Client: How does a nanobody grip a site that mixes oily side chains, acidic helices and an exposed strand edge? The target is an Enterobacterales enzyme involved in extracellular polysaccharide biosynthesis.

Target sequence: MTYPHQPDHITLVITHGVQRDKLTEYEHWLEKLMADAAGFAGYQSVKILRPVHGETIYTVLVRFDNIDNLYQWIQSGQRESREKALASLLSGQEYIELRTQA

Starting nanobody: DVQLVESGGGLVQPGGSLRLSCAASGRTSSLKGMGWFRQAPGKEREFIGAIRWSTGLLYYALSEKGRFTISRDNSKNTLYLQMNSLRPEDTAVYYCAASRGFTVVFARGFDYWGQGTLVTVSS

Co-folded model of the target and the binder:
């Protein structure tokens, strides 16, 4: 019997509260962010948990094969280049965490 | 290089508030972001939140649920952490950190660290 393997992916969990009149523009921003991330080594997937009708909270799960490759995307400056647009779309601040596979 | 000095820690009762300060000095023009971490006894160091210097965009750990607020005073190179509705589980050493890179979540991405300031939440 083998011991459980160490996690073989890392997930960045992002929570955004979006201004009610900016949802369409936010969806467009999110598509561009995901396209940027998909160009990086180690990118595995994205899952978008959209708000239920009448709400404005998004959760975005971006998965990479390891923390070093995720770090390269975050450090690349592509995300920074999009941050001014993001600031105008949010009703609050960004919430983020890192998670490993359970 | 860059020196970070935290202040404002101390003993506070549950439900109380506390404001931490972090003064940055030295070659601060290279900094891209600053943030707060904490470490409770016997636990891993935990990200609290950070600010991206160029945009002012704030990032918070999801677990904080809006109890903590980060702000800055650019004229004094000072970062603040306002902590409200404090609970005993908030007891920890709080560290200020600064980065020359674009990272705001990863401890490894912070190049400079303060000595830490102790916050004890207890009646």
């Amino acid at each position: 019997m083998t011991y459980p393997h160490q996690p073989d992916h890392i997930t960045l969990v992002i929570t955004h509260g979006v201004q009610r009149d900016k949802l369409t523009e936010y969806e467009h921003w999110l598509e561009k962010l995901m396209a940027d991330a998909a160009g990086f080594a180690g990118y595995q997937s994205v899952k978008i948990l959209r708000p239920v009708h009448g709400e404005t909270i998004y959760t975005v799960l971006v998965r990479f094969d390891n923390i070093d490759n995720l770090y390269q995307w975050i450090q690349s400056g592509q995300r920074e280049s999009r941050e001014k647009a993001l600031a105008s779309l949010l009703s609050g601040q960004e919430y983020i965490e890192l998670r490993t596979q359970a | 290089d860059v020196q970070l000095v935290e202040s404002g820690g101390g003993l506070v009762q549950p439900g109380g508030s506390l404001r931490l300060s972090c003064a940055a000095s030295g070659r601060t023009s290279s900094l891209k972001g600053m943030g707060w971490f904490r470490q409770a006894p016997g636990k891993e160091r935990e990200f609290i939140g950070a600010i991206r210097w160029s945009t002012g965009l704030l990032y918070y750990a999801l677990s904080e649920k809006g109890r903590f607020t980060i702000s800055r005073d650019n004229s004094k190179n000072t970062l603040y952490l306002q902590m409200n509705s404090l609970r005993p589980e908030d007891t920890a050493v709080y560290y200020c950190a600064a980065s020359r890179g674009f990272t705001v979540v990863f401890a490894r991405g912070f190049d400079y660290w303060g000595q830490g300031t102790l916050v004890t939440v207890s009646s």

Consultant: At the start, binder L58 and Y60 make backbone hydrogen bonds to the target strand, while V105 and F106 cover nonpolar surface. Binder R52 and R108 form salt bridges with target E83 and D68, respectively. Numbering is sequential along each chain, with no antibody scheme. However believable, all structures and binding effects here are computed, not measured.

Client: Binder F102, in CDR3, rests against target Q75, G77 and E80. What about F to Y at position 102?

Consultant: Predicted affinity is about the same, so the starting design remains the parent, the best so far on which each candidate is built. Y102 keeps only the contact with target E80, and its hydroxyl seems to add nothing.

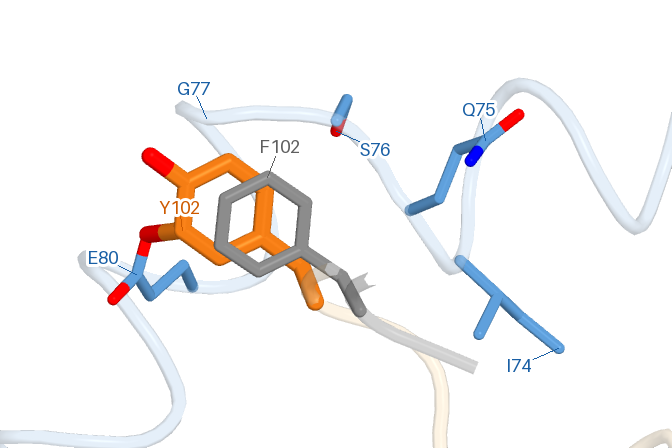
F to Y at position 102, with the old side chain gray, the new one orange, and target residues, including Q75, G77 and E80, blue. Dashes in these pictures mark polar contacts in a single prediction; some don't hold up in repeat predictions, and the text doesn't count them.

Client: And R to I at position 108, the CDR3 residue paired with target D68?

Consultant: That candidate ranks lower. It cannot be placed reliably on the target, but isoleucine cannot form a salt bridge, which is the likely cost.

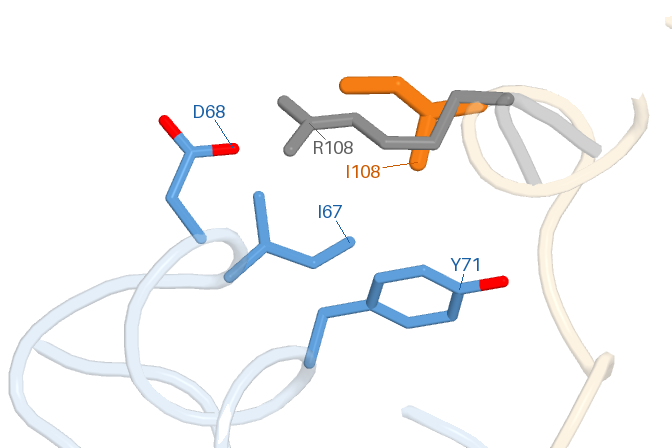
R to I at position 108, beside target I67, D68 and Y71.

Client: Suppose W to F at position 53 accompanies F to W at position 102. Binder W53, in CDR2, has no consistent contact, while F102 meets target Q75, G77 and E80.

Consultant: The modelled interface improves, making this the new parent. F53 also lacks a consistent contact, while W102 lies against target Q75 and E80 and hydrogen-bonds to E80. The indole NH may explain the gain, but neither change is tested alone.

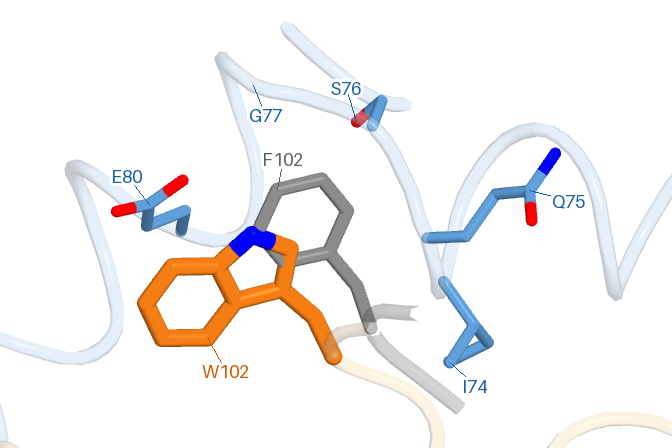
F to W at position 102, near target Q75, G77 and E80.

Client: In CDR3, V105 touches target I96 and L98. How does V to I at position 105 fare?

Consultant: It ranks higher and is carried forward. I105 contacts target I96, as does binder framework residue F47 now. The extra carbon probably fills the nonpolar space more snugly.

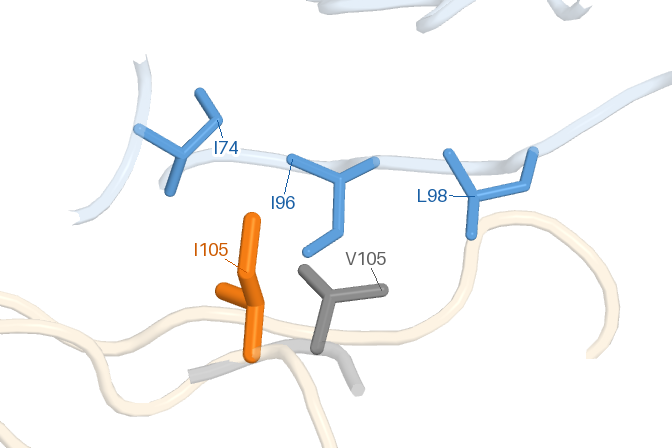
V to I at position 105, among target I74, I96 and L98.

Client: In this parent, W102 lies against target R79, E80 and E83. What does W to R at position 102 do?

Consultant: Predicted affinity is far lower, so tryptophan stays. R102 forms a salt bridge with target E80 and touches Q75 and G77, but an exposed charge pair apparently cannot replace an aromatic face.

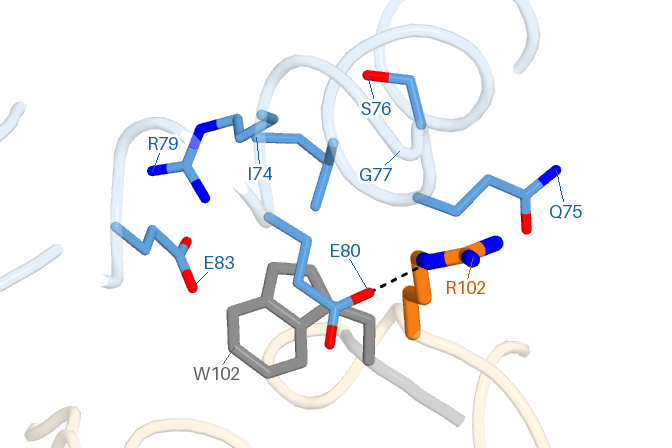
W to R at position 102, with target Q75, G77, R79, E80 and E83.

Client: Binder G109, in CDR3, just grazes target Y71. What follows from G to A at position 109?

Consultant: The modelled interface deteriorates sharply, although A109 rests on target Y71 and binder W102 gains a hydrogen bond to the target Q75 backbone. Those contacts don't explain the loss. Perhaps the loop needs glycine's small size or backbone freedom.

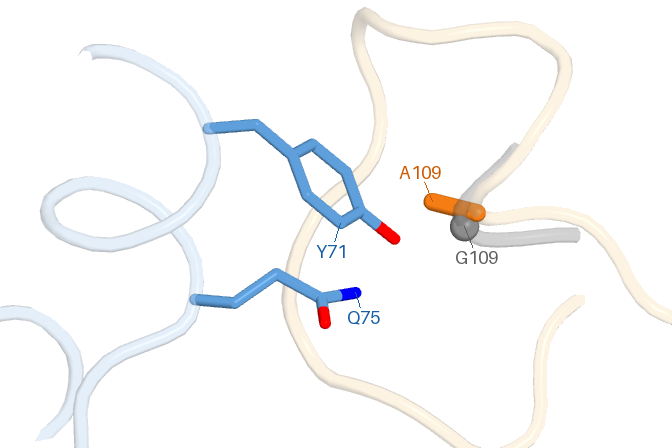
G to A at position 109, beside target Y71 and Q75.

Client: The backbone of L58, in CDR2, hydrogen-bonds to that of target E94. What about L to P at position 58?

Consultant: It is expected to hurt. P58 only brushes target Q93 and E94, and the backbone bond disappears, though binder R52 gains a salt bridge to E94. Proline is rigid and has no amide hydrogen, which probably disrupts strand pairing.

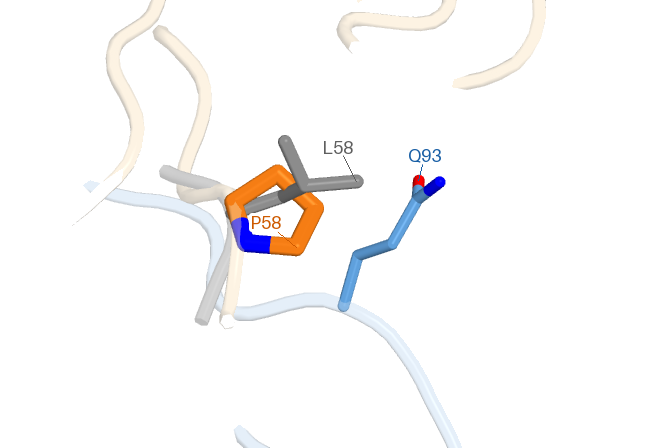
L to P at position 58, next to target Q93.

Client: Take W to D at position 102, replacing the ring that meets target R79, E80 and E83.

Consultant: This ranks far below the parent. D102 puts negative charge near target E80, and binder R52 ends up near the similarly charged target R79. Repulsion likely compounds the loss of aromatic packing.

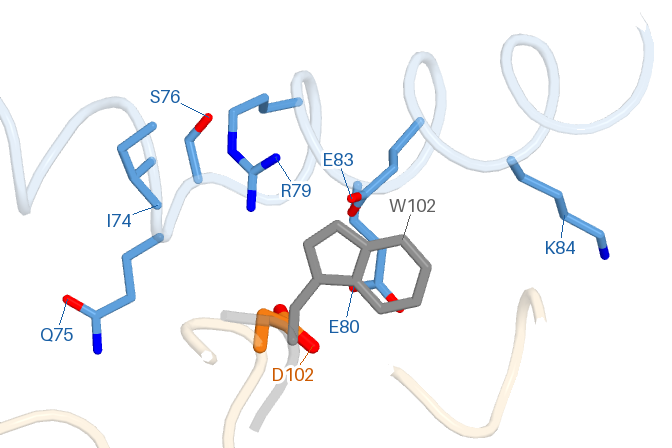
W to D at position 102, with target Q75, R79, E80 and E83.

Client: What about G to L at position 109, where glycine skims target Y71?

Consultant: Predicted affinity falls steeply. L109 reaches target Q75, while binder Y59 replaces F47 against target I96. As with alanine, a side chain here may disturb how the loop sits.

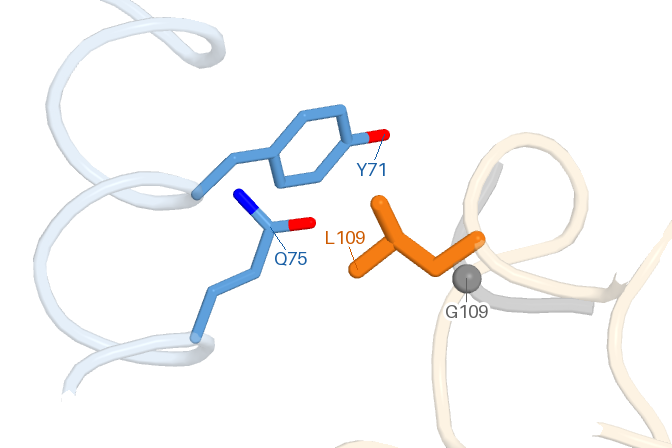
G to L at position 109, near target Y71 and Q75.

Client: Binder F106, in CDR3, sits among target I67, L70, Y71 and L98. How does F to L at position 106 compare?

Consultant: It ranks lower. L106 keeps target I67, Y71 and L98 but loses L70. Leucine is still hydrophobic, yet probably too small to fill this patch as the ring does.

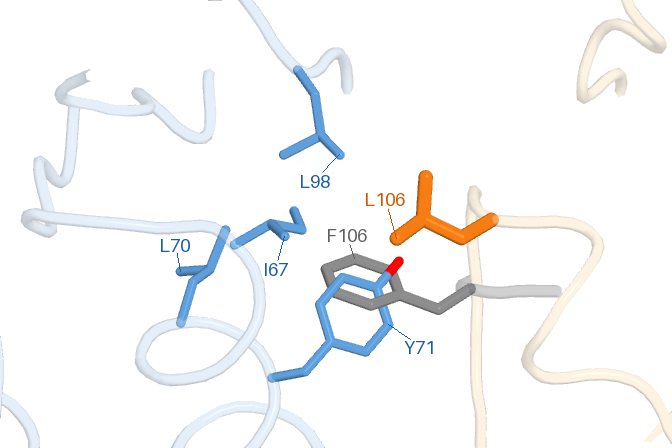
F to L at position 106, among target I67, L70, Y71 and L98.

Client: In CDR2, T55 rests against target K84 and A87. And T to R at position 55?

Consultant: That is expected to hurt badly. No dependable pose emerges, so the reason is tentative: a long, positive side chain may crowd the helix and repel target K84.

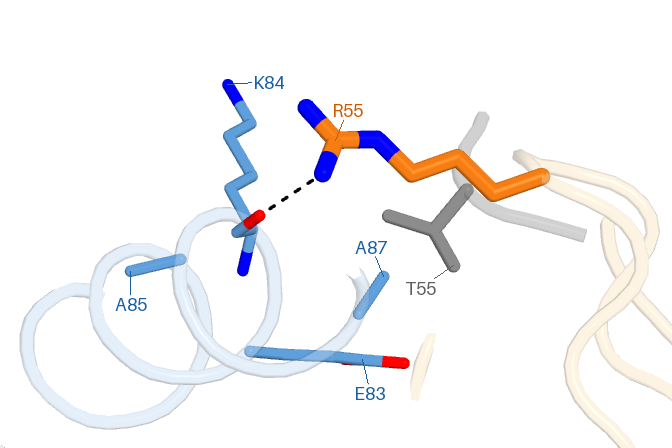
T to R at position 55, beside target E83, K84 and A87.

Client: Nearby, binder L57 lightly touches target L86, L90 and G92. What happens with L to W at position 57?

Consultant: The modelled interface deteriorates. W57 spreads over target E83, L86, A87, L90 and E94 and hydrogen-bonds to E94. However, binder L58 loses its backbone bond to target E94, and binder F106 loses target L70. The bulky ring seems to win local contacts by shifting the binder.

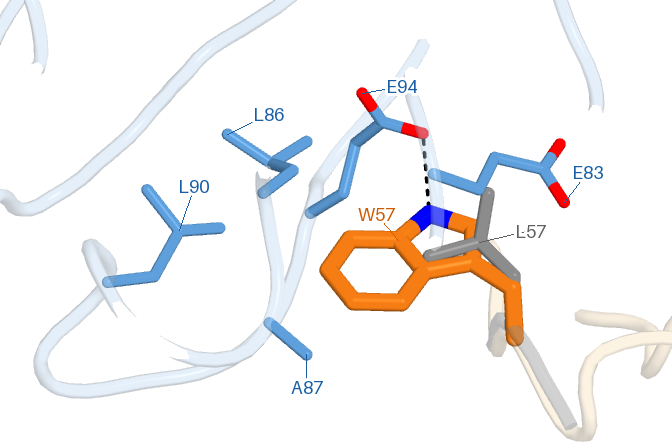
L to W at position 57, with the old binder overlaid on the new pose, near target E83, L86, A87, L90 and E94.

Client: Consider L to N at position 58, whose backbone pairs with target E94.

Consultant: Predicted affinity is lower. N58 keeps that bond and touches target Q93, while binder T55 loses target A87. The contacts offer no clear explanation, but preserving the backbone bond is evidently not enough.

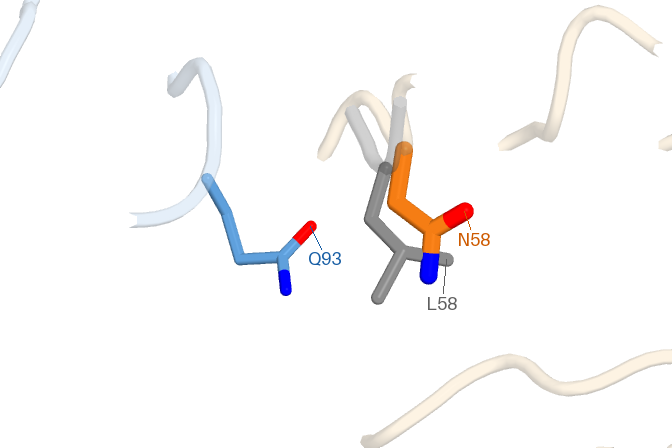
L to N at position 58, beside target Q93.

Client: Binder I105 leans on target I96. What about I to N at position 105?

Consultant: The candidate ranks much lower. N105 touches target I96 and L98, but that puts a polar amide against hydrocarbon. It probably sheds water without gaining hydrogen bonds in return.

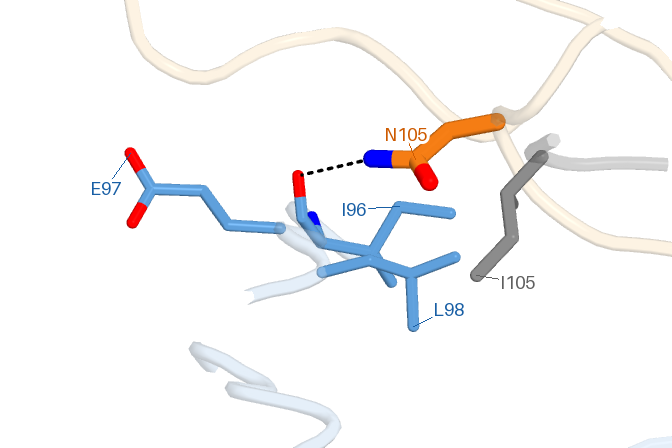
I to N at position 105, with the old binder overlaid on the new pose, near target I96, E97 and L98.

Client: Suppose L to K at position 58 comes with T to V at position 103. Binder L58 pairs with target E94, and T103, in CDR3, grazes target Y71 and Q75.

Consultant: Together they are expected to hurt, so neither is kept. K58 retains the backbone bond, V103 settles against target Y71, I74 and Q75, and binder L62 loses target Y95. The other results at position 58 cast suspicion on lysine, but the effects cannot be separated.

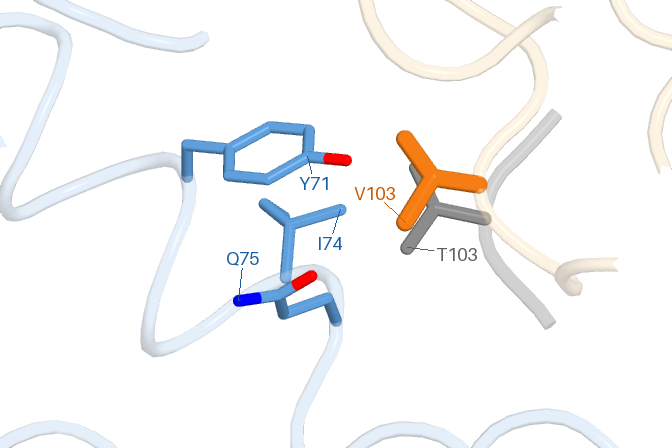
T to V at position 103, near target Y71, I74 and Q75.

Client: In the current parent, R108 pairs with target D68 and also lies along Y71. How does R to I at position 108 fare here?

Consultant: Predicted affinity is much lower, again without a trustworthy pose. Arginine plausibly supplies both charge and reach, and isoleucine offers neither.

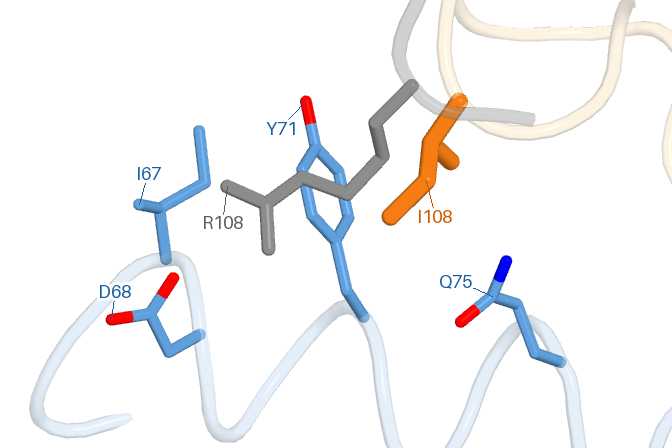
R to I at position 108, with target I67, D68, Y71 and Q75.

Client: Binder G33, in CDR1, has no consistent target contact. What does G to L at position 33 do?

Consultant: It ranks higher and becomes the parent. L33 has no consistent target contact either, so direct interactions don't explain the gain. It might support the neighbouring loops from within the nanobody.

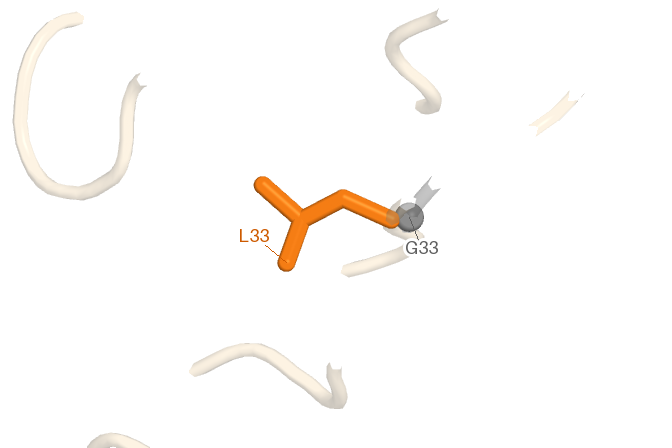
G to L at position 33, with no target residue near enough to draw.

Client: On that parent, G109 still just brushes target Y71. What about G to L at position 109 now?

Consultant: The modelled interface deteriorates greatly. L109 contacts target Y71 and Q75, while binder T103 loses target Y71 and I74. The added bulk appears to displace part of CDR3 from the helix.

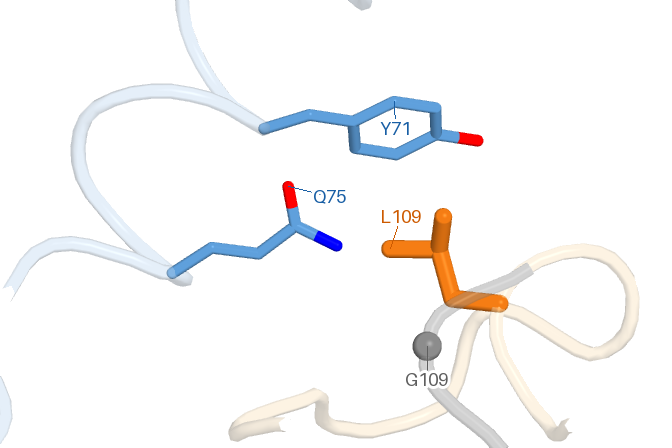
G to L at position 109, alongside target Y71 and Q75.

Client: Which design is best overall?

Consultant: It carries G to L at position 33, W to F at position 53, F to W at position 102 and V to I at position 105. It ranks far above the start, with a confidently predicted interface.

Final nanobody: DVQLVESGGGLVQPGGSLRLSCAASGRTSSLKLMGWFRQAPGKEREFIGAIRFSTGLLYYALSEKGRFTISRDNSKNTLYLQMNSLRPEDTAVYYCAASRGWTVIFARGFDYWGQGTLVTVSS

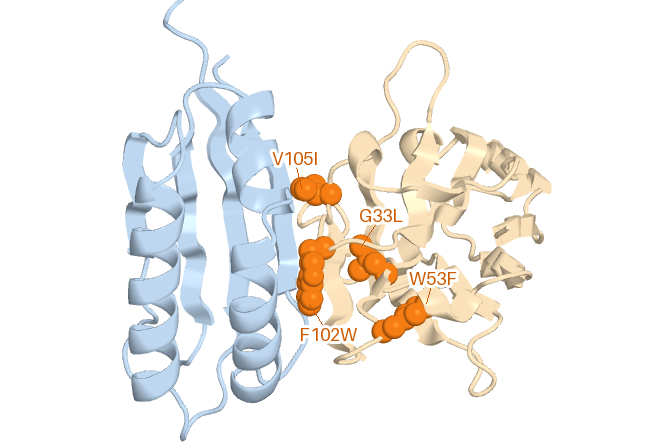
The whole final complex, with the target pale blue, the binder pale orange, and side chains that differ from the start as orange spheres.

Client: So what does this target want from a binder?

Consultant: The predictions favor a hydrophobic CDR3 centre, with binder I105 on target I96, E97 and L98, and binder F106 among target I67, L70, Y71, I74 and L98. Around it, they favor an aromatic residue at 102 facing target E80, arginine at 108 for target D68, and glycine at 109. Leucine at 33 is expected to help, presumably indirectly.

Along the strand, binder L58, Y60 and L62 make backbone bonds with target E94 and I96, while binder R52 and Y59 engage target E83. Of these, only position 58 is varied, and leucine ranks best.

The predictions argue against charge at 102, a polar residue at 105, a smaller one at 106, losing the arginine at 108, proline at 58, and added bulk at 55, 57 or 109. They favor side chains that fit while leaving the strand pairing and hydrophobic centre in place, even over ones that touch more of the target.